Interviewer: How does a helical binder cover a surface where exposed hydrophobic strands lie among charged side chains? That is the problem at this site on HrcA, the heat-inducible transcription repressor of Bradyrhizobium diazoefficiens.

The target sequence is: MAHHDPIHLIAPRAGLAQLNERSRDIFRQIVESYLATGEPVGSRNISRLIAMPLSPASVRNVMADLEQLGLIYAPHTSAGRLPTELGLRFFVDALMQVGDLNDAERQSIQSQLTSVGQAQSVEAALDQALTRLSGLTRAAAVVLTPKSNARLKHIEFVRLEPEKALVILVGEDGQVENRVLTLPPGVPSSAITEAGNFLNSRIRGRTLAEARLELETALGEARAELDQLTQKVISAGIASWSGGENEDRQLIVRGHANLLEDLHALEDLERVRLLFDDLETKRGVIDLLGRAETAEGVRIFIGSENKLFSLSGSSTIISPYRDAAGHIVGVLGVIGPTRLNYARVIPTVDYAARIVSRLLGG

The starting minibinder, 85 residues long, is: SALELLDNILEKLRGIFLRFANSPEIYRRFKREVKMIFAKVLRIYLEDGLITEEEARRLLEEGDRRADEFFERELRAFRERERRR

A model of the two together, with the target as the first chain:
């Protein structure tokens, strides 16, 4: 029976754990080459990389077997081989756990995360953990934390393009939310300014839910006094807040530039873009939290294993952090392409979550 | 330009938003939110073909630096004001 990764809920892959050592070594090299370069690898290159002296022909025979098992594939005829998502899962579950980190790397990760435990507050600890995670992993670091139901202080419209604007909401606790709006054609800057003035005069001291109700009423009463384009901007702004109800978590991201650095194809960028949109605005937060709430440690989702539609094709590595009573406060981790350094990222996420939990008394 | 947009956002935060701040933690929170907003803007511009991937990367690094410098200055000024109270 294959070793279960206690961090993941995927059923064991029987039979794969019984690959002989030769086939495991060759497969490990295929995965590690892919993780390092992003390119398919051929039998000649693998024969040079493995410790056991095997000819390219012998390596090709093993690679054919690995392909039949569904662990690798050829992206085109004449191409070398790439790992499949099943292959990456097998690598993470069975091969990486046999000590892919050396002692120096392990000690370096532990040393860098010790400074997180010395932070003076939970917010400082989260900030330091996200900064360290993004730097160490070269992925976007994320934390899901309780959202304040703070009262609003300010709303600002920022025009990005003639028919696009950004709405920025500032709360009394300093929390900032934003949404992208589509504007109708021909909206002048004066209409945006007037819409902002209308909204700001009415939102101060109210929660988002209270403000939305008040603004619908106030807009109805003021229709005769407002220009029609201004009314459309106000209505679009109010509509953009529809997700405020029933959301009690916020997502904080750091190191988003790492996603841009690691992207080599439009498809990867597209998947990352959808991931950010979903994590900021949709129910993906509930699914991630639900999975983390049953976790005993780090959770790893590779490509299509993510239940969030926008996360398919990405890898998510998260762990809950807890308060002194043992209750889950939130989750933290990284999101990036499937080509992550899993052996380094997994222990880094685990240690970051444990350090943050200690600051909460856990 | 994207950097001009970032500077405008930062100045609006100074004028209206930062007078609401009553602790160093709020300044750090605002900094993080501004950085996320700027990244989102760059992604929109990249998707709309207004900048290249290389430009987005460079602008993001420069924007992060500008936000860091801005908020370090504002936090220092806040602490000086608190010390004089």
């Amino acid at each position: 029976m294959a070793h279960h990764d206690p961090i993941h809920l995927i059923a064991p892959r029987a039979g794969l754990a019984q690959l002989n050592e030769r086939s495991r070594d060759i497969f490990r090299q295929i995965v590690e080459s892919y993780l390092a370069t992003g390119e398919p690898v051929g039998s000649r290159n693998i024969s040079r990389l493995i410790a056991m002296p095997l000819s390219p022909a012998s390596v090709r025979n093993v690679m054919a077997d690995l392909e039949q098992l569904g662990l690798i594939y050829a992206p085109h005829t004449s191409a070398g081989r790439l790992p499949t998502e099943l292959g990456l899962r097998f690598f993470v579950d069975a091969l990486m756990q046999v000590g892919d980190l050396n002692d120096a790397e392990r000690q370096s990760i532990q040393s860098q995360l010790t400074s997180v435990g010395q932070a003076q507050s939970v917010e400082a600890a989260l900030d330091q953990a996200l900064t360290r995670l993004s730097g160490l992993t070269r992925a976007a670091a994320v934390v899901l934390t309780p959202k304040s139901n703070a009262r609003l202080k300010h709303i600002e419209f920022v025009r990005l393009e003639p028919e696009k604007a950004l709405v920025i909401l500032v709360g009394e606790d300093g929390q900032v939310e934003n949404r992208v709006l589509t504007l109708p054609p021909g909206v002048p800057s004066s209409a945006i300014t007037e819409a902002g003035n209308f909204l700001n005069s009415r939102i101060r001291g109210r929660t988002l839910a209270e403000a939305r109700l008040e603004l619908e009423t106030a807009l109805g009463e003021a229709r005769a006094e407002l220009d029609q384009l201004t009314q459309k901007v106000i209505s679009a702004g109010i509509a953009s807040w529809s997700g405020g109800e029933n959301e009690d978590r916020q997502l904080i991201v750091r190191g988003h530039a790492n996603l841009l650095e690691d992207l080599h194809a439009l498809e990867d960028l597209e998947r990352v873009r959808l991931l950010f949109d979903d994590l900021e605005t949709k129910r993906g937060v509930i699914d991630l939290l639900g999975r983390a709430e049953t976790a005993e440690g780090v959770r790893i989702f590779i490509g299509s294993e993510n239940k969030l539609f926008s996360l398919s094709g990405s890898s998510t590595i998260i762990s809950p952090y807890r308060d002194a009573a043992g209750h889950i406060v939130g989750v933290l981790g990284v999101i990036g392409p499937t080509r992550l350094n899993y052996a380094r990222v997994i222990p880094t996420v685990d240690y970051a979550a444990r350090i943050v939990s200690r600051l909460l008394g856990g | 330009s994207a950097l001009e947009l970032l500077d405008n956002i930062l100045e609006k935060l100074r004028g209206i938003f930062l007078r609401f701040a009553n602790s160093p933690e709020i300044y750090r929170r605002f900094k993080r939110e501004v950085k996320m907003i700027f990244a989102k803007v760059l992604r929109i511009y990249l998707e709309d073909g207004l900048i290249t991937e290389e430009e987005a990367r460079r602008l993001l690094e420069e924007g992060d630096r500008r936000a860091d410098e801005f908020f370090e200055r504002e936090l220092r000024a806040f602490r000086e004001r608190e010390r004089r109270r």

Designer: All the structures and binding effects discussed here are computed predictions, not laboratory measurements. Each mutant is built on the baseline, the best binder so far, and compared with it. Only an improvement replaces it.

Interviewer: Binder Lys12 forms a salt bridge with target Glu156, and binder Glu33 rests on target Val176. True or false: K12M with E33D would favor binding.

Designer: False; the pair is predicted to disfavor it strongly, and no reliable binding arrangement emerges. Methionine cannot form the salt bridge and aspartate has less reach, so either could be responsible.

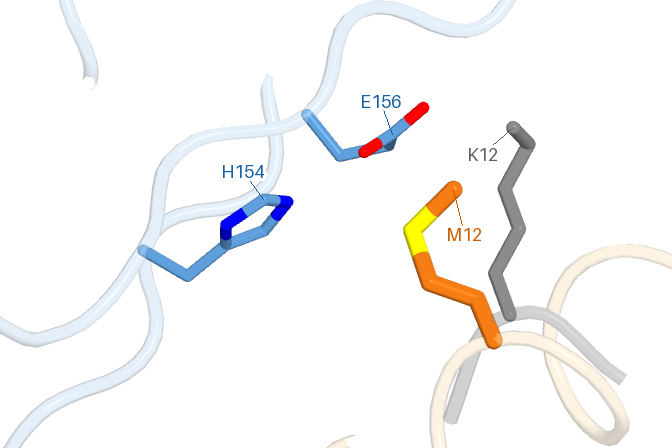
K12M near target His154 and Glu156, with the old side chain gray, the new one orange and target residues blue. These views use one predicted model apiece and draw its polar contacts as dashes; only those that persist from model to model count as bonds in the text.

Interviewer: Binder Leu5 sits against target Val158, while binder Leu13 has no steady partner. If I order L5V with L13F, should I expect better or worse binding?

Designer: Better; predicted binding improves, and this becomes the baseline. The binder shifts, its Phe13 covering target Ile168 and Val176 while its Val5 only grazes the surface. The larger ring plausibly reaches a hydrophobic patch that leucine misses, though the two substitutions aren't separated.

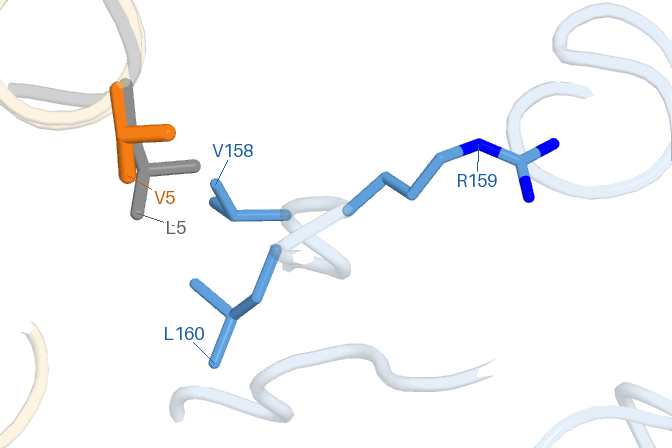
L5V beside target Val158, Arg159 and Leu160.

Interviewer: Binder Arg29 and Tyr45 hydrogen-bond to the backbone of target Asp173 and Leu160, respectively; binder Ala39 and Glu74 have no steady contact. Claim: the R29K, A39L, Y45F, E74K mutant and the baseline bind about equally.

Designer: True, about equally in the prediction. Both hydrogen bonds go, but Lys29 meets target Gly174, Leu39 reaches target Phe276, and Phe45 stays on target Leu160. Binder Lys74 remains free. New packing may offset the lost bonds.

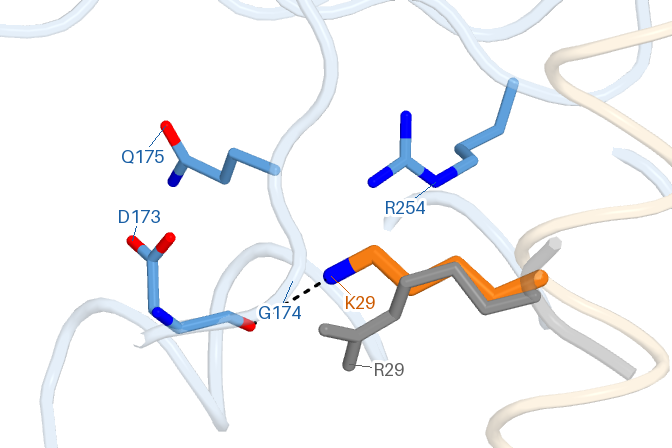
R29K near target Asp173, Gly174 and Gln175.

Interviewer: Binder Lys12 touches target Glu156 and Val158, while binder Arg19, Glu33 and Leu50 meet target His154, Val176 and Glu161, respectively. What are K12L, R19D, E33R and L50D likely to do to binding?

Designer: Likely diminish it greatly; the model cannot place the binder with confidence. A lost salt bridge, two charge reversals and an acid beside target Glu161 could all contribute.

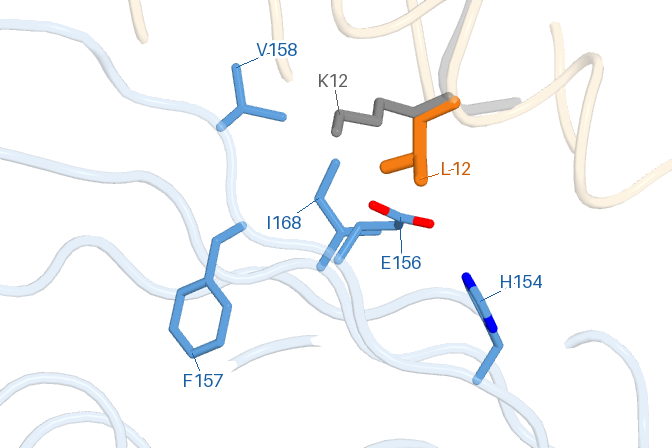
K12L near target His154, Glu156 and Val158.

Interviewer: Binder Arg19 hydrogen-bonds to target His154; binder Met36, Leu46 and Ala77 lack steady partners. True or false: R19L, M36E, L46V and A77K would favor binding.

Designer: True, as predicted, and all four join the baseline. In a shifted pose, Leu19 lies against target Lys153 and His154, with a backbone hydrogen bond to the former. Binder Glu36 touches target Arg254 and hydrogen-bonds to target Gly255 and His256. Binder Val46 skims target Leu263, and binder Lys77 stays free. Broader contact may explain the gain, but no single substitution can take the credit.

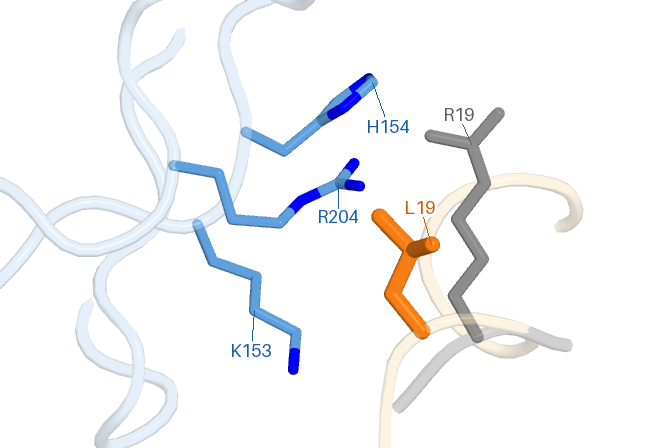
R19L near target Lys153, His154 and Arg204.

Interviewer: Binder Asn8 grazes target Val158, and binder Asn22 sits in a loop without steady contact. Would ordering N8E with N22D get me better or worse binding?

Designer: Neither; predicted binding is about the same. Glu8 settles against target Val158 and binder Asp22 stays unengaged, suggesting that both positions are peripheral.

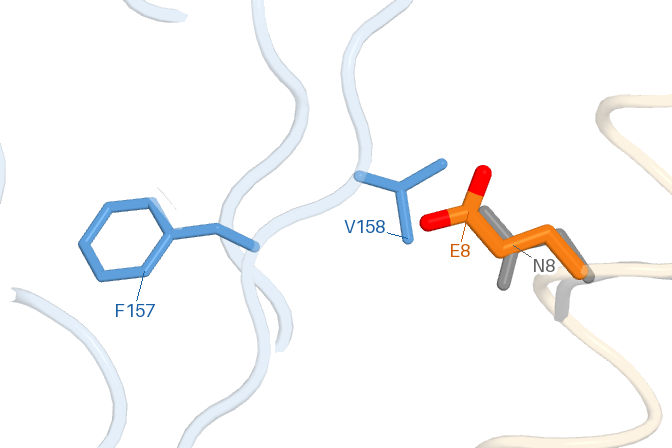
N8E beside target Phe157 and Val158.

Interviewer: Binder Lys12 and Asp48 form salt bridges with target Glu156 and Lys164. Binder Phe20 nestles among target Lys153, Val170, Glu172 and Gly174, and binder Arg43 leans on target Phe276. Claim: K12N, F20R, R43W and D48Y leave binding about equal.

Designer: False; the mutant is predicted to bind far worse, with no dependable pose. Removing both salt bridges while putting a charge in place of a packed ring is probably too disruptive, though the individual costs are unknown.

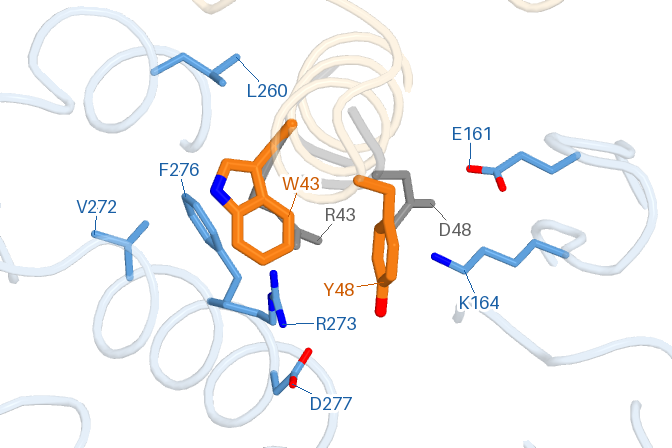
D48Y and R43W with target Glu161, Lys164, Phe276 and Asp277.

Interviewer: Binder Leu19 rests on target Lys153 and His154, and binder Ile37 on target Ile168 and Asn178. Binder Lys40 bonds to target Asn178 and Glu280, and binder Glu47 touches target Arg273. What are L19K, I37L, K40R and E47N likely to do?

Designer: Likely diminish binding sharply, the model says. The first three keep most of their partners, but Arg40 lacks the salt bridge to target Glu280 and binder Asn47 disengages. The pose shifts, separating binder Arg32 from target Asp127. Those losses may add up, but they don't identify a culprit.

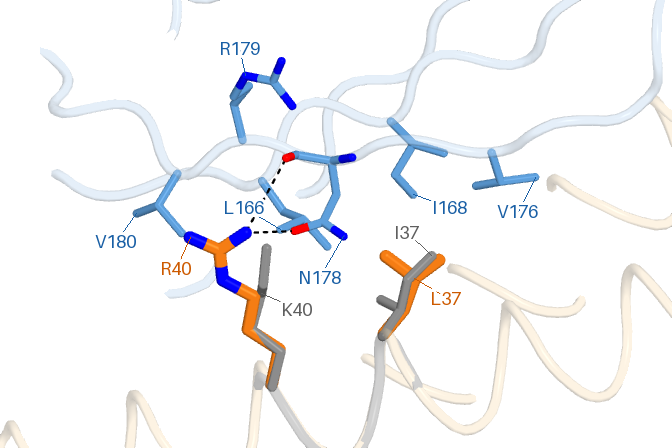
K40R and I37L near target Ile168, Val176 and Asn178.

Interviewer: Binder Glu33 touches target Val176 and pairs with target Arg254, close to the target's acidic Asp127. Binder Glu36 bonds to target Gly255 and His256. True or false: E33Q with E36D would favor binding.

Designer: False; predicted binding is essentially unaffected. Gln33 stays on target Val176, while the shorter Asp36 loses its hydrogen bonds. Relief of repulsion may compensate, or those polar contacts may be worth little.

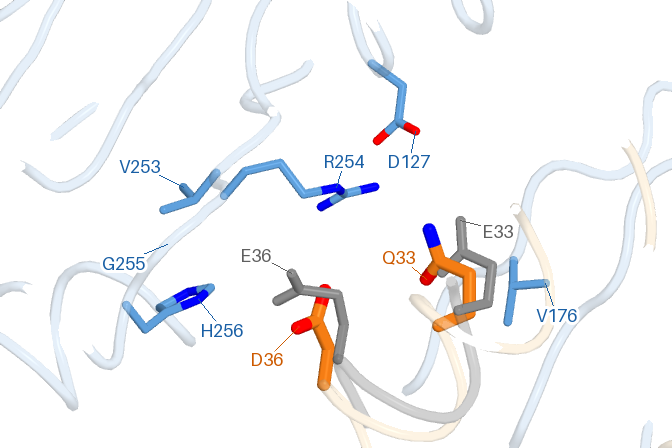
E36D and E33Q with target Asp127, Val176, Arg254 and His256.

Interviewer: I'm weighing an order for N22D with E36L, changing the binder's free loop asparagine and the glutamate bonded to target His256. Better or worse?

Designer: Neither, by the prediction. Binder Asp22 finds no partner, and Leu36 lies against target His256 without hydrogen bonds, which suggests those bonds are dispensable.

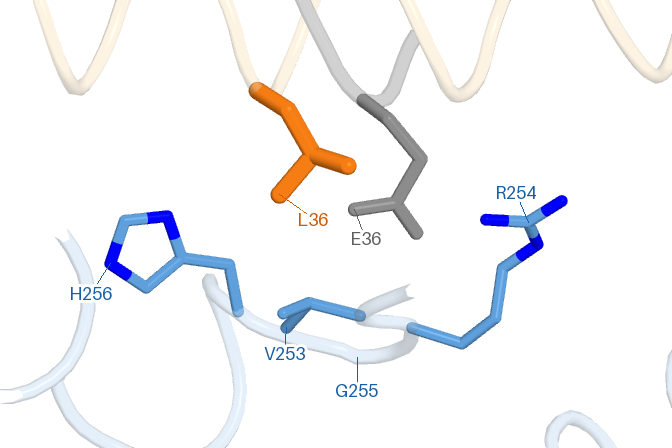
E36L beside target Arg254, Gly255 and His256.

Interviewer: Binder Val5 skims target Val158 through Leu160, and binder Arg43 contacts target Phe276. Claim: the V5Q, R43K mutant binds about as well as the baseline.

Designer: True, as modelled. Gln5 touches target Val158 and hydrogen-bonds to the backbone of target Arg159, while binder Lys43 loses contact. A small gain and a small loss may cancel.

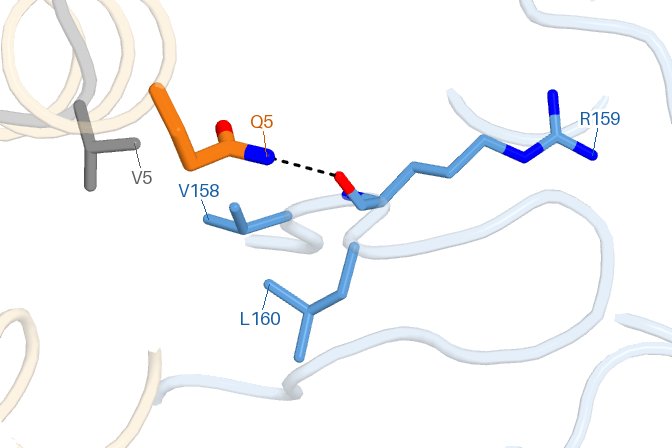
V5Q beside target Val158, Arg159 and Leu160.

Interviewer: Binder Glu25 just brushes target Gln128, and binder Glu36 has its bonds to target Gly255 and His256. What's E25D with E36L likely to do?

Designer: Likely nothing to predicted binding. Binder Asp25 makes no steady contact, and Leu36 here meets target Val253. Position 36 seems able to trade partners at little cost.

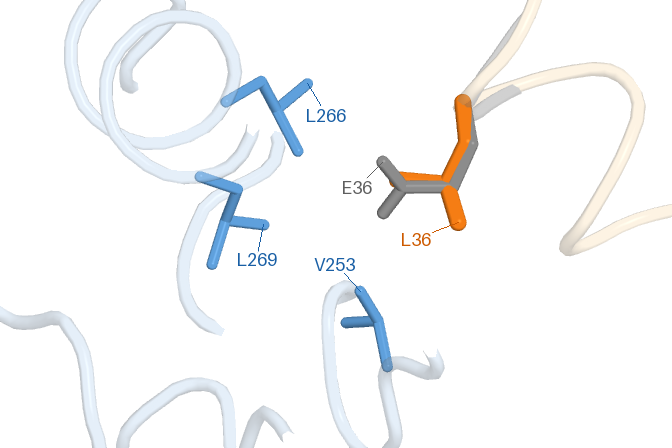
E36L with target Val253, Leu266 and Leu269.

Interviewer: Binder Lys40 engages target Asn178 and Glu280, and binder Arg43 rests on target Phe276. True or false: K40R with R43K would favor binding.

Designer: False; computed binding hardly changes. Arg40 bonds to both the backbone and side chain of target Asn178, perhaps making up for its lost salt bridge, while binder Lys43 disengages. So K40R alone probably doesn't explain the large drop when it accompanies L19K, I37L and E47N.

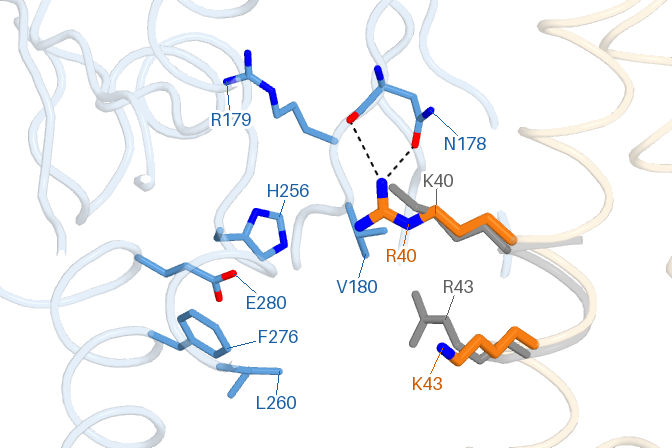
K40R and R43K with target Asn178, Phe276 and Glu280.

Interviewer: Binder Leu19, Glu25, Glu36 and Arg43 lie by target Lys153, Gln128, His256 and Phe276, respectively. Suppose I order L19E, E25Q, E36R and R43E together. Better or worse?

Designer: Neither; expected binding is about the same. Glu19 forms salt bridges with target Lys153 and Arg204, binder Gln25 grazes target Gln120, and binder Arg36 and Glu43 lack steady partners. The pose shifts, and the new charge pairs may balance the losses.

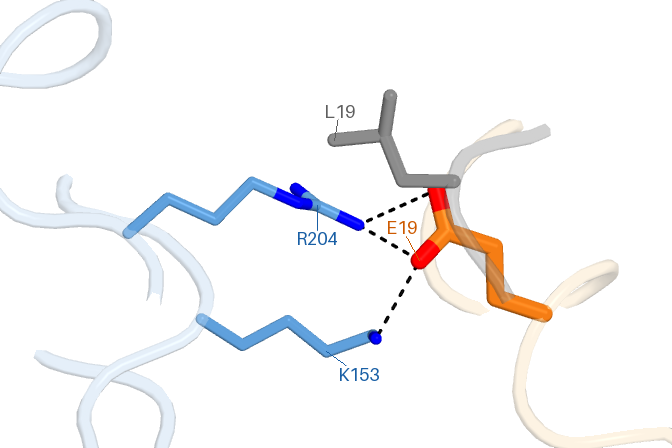
L19E with target Lys153 and Arg204.

Interviewer: Binder Phe13 covers target Ile168 and Val176. Binder Tyr45 lies on target Leu160 and Glu161, bonding to the leucine's backbone. Claim: F13Y with Y45I leaves binding about equal.

Designer: False; predicted binding is far worse, with no trustworthy placement. Tyr13 may push a hydroxyl into a hydrophobic patch, and Ile45 gives up an aromatic ring. Losing only the binder's hydroxyl at 45 seems an unlikely cause, since the mutant containing Y45F holds level.

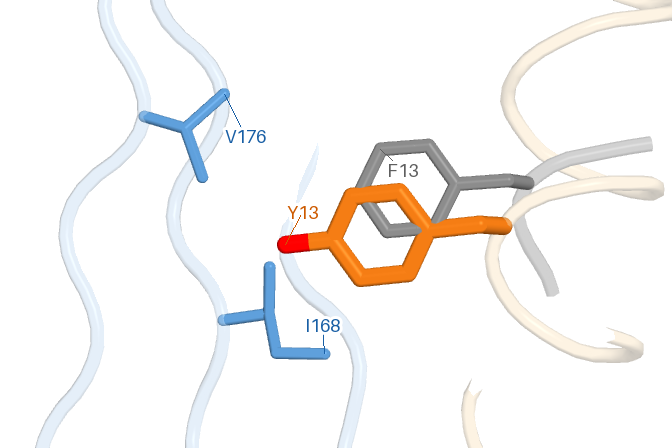
F13Y beside target Ile168 and Val176.

Interviewer: Binder Leu18 has no steady target contact, whereas binder Glu36 engages target Arg254 through His256. What's L18E with E36L likely to do?

Designer: Likely diminish binding, according to the model. Binder Glu18 finds no partner, Leu36 touches target His256, and a shift takes binder Phe13 off target Val176. Because E36L is tolerated in other mutants, suspicion falls on L18E. Its contacts offer no explanation, though it might disturb the binder's own helix packing.

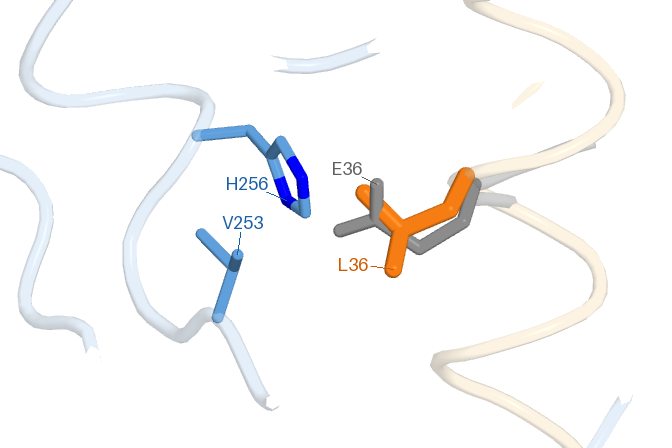
E36L near target Val253 and His256.

Interviewer: Which design comes out best overall?

Designer: The baseline carrying L5V, L13F, R19L, M36E, L46V and A77K. It is predicted to bind better than the start, with a confidently modelled interface.

Its sequence is: SALEVLDNILEKFRGIFLLFANSPEIYRRFKREVKEIFAKVLRIYVEDGLITEEEARRLLEEGDRRADEFFERELRKFRERERRR

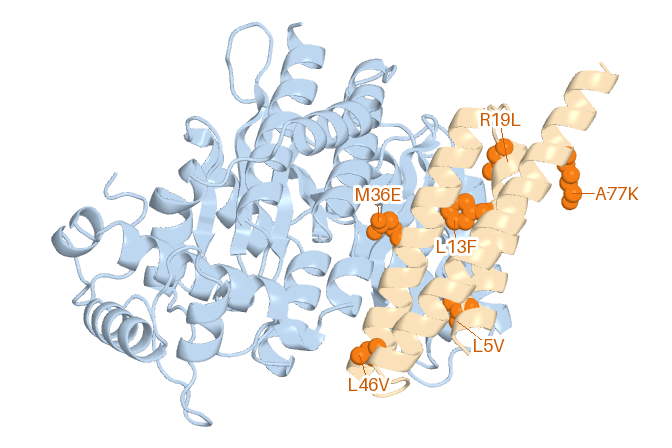
The final complex, with the target pale blue, the binder pale orange and side chains that differ from the start as orange spheres.

Interviewer: So what does this target want from a binder?

Designer: The predictions favor hydrophobic cover for its strands: binder Phe13 over target Ile168 and Val176, binder Phe20 by target Val170, binder Ile37 on target Ile168, and an aromatic ring at binder position 45 against target Leu160. They also favor keeping binder Lys12 opposite target Glu156. Every mutant replacing that lysine loses its pose, although each carries other substitutions, so these assignments remain inferences.

Binder positions 5, 8, 22, 25, 36 and 43 look more permissive, and position 33 accepts glutamate or glutamine against target Val176. The predictions argue against adding polarity at binder positions 13 and 20, removing several salt bridges at once, or charging binder Leu18 merely because it makes no steady contact with the target.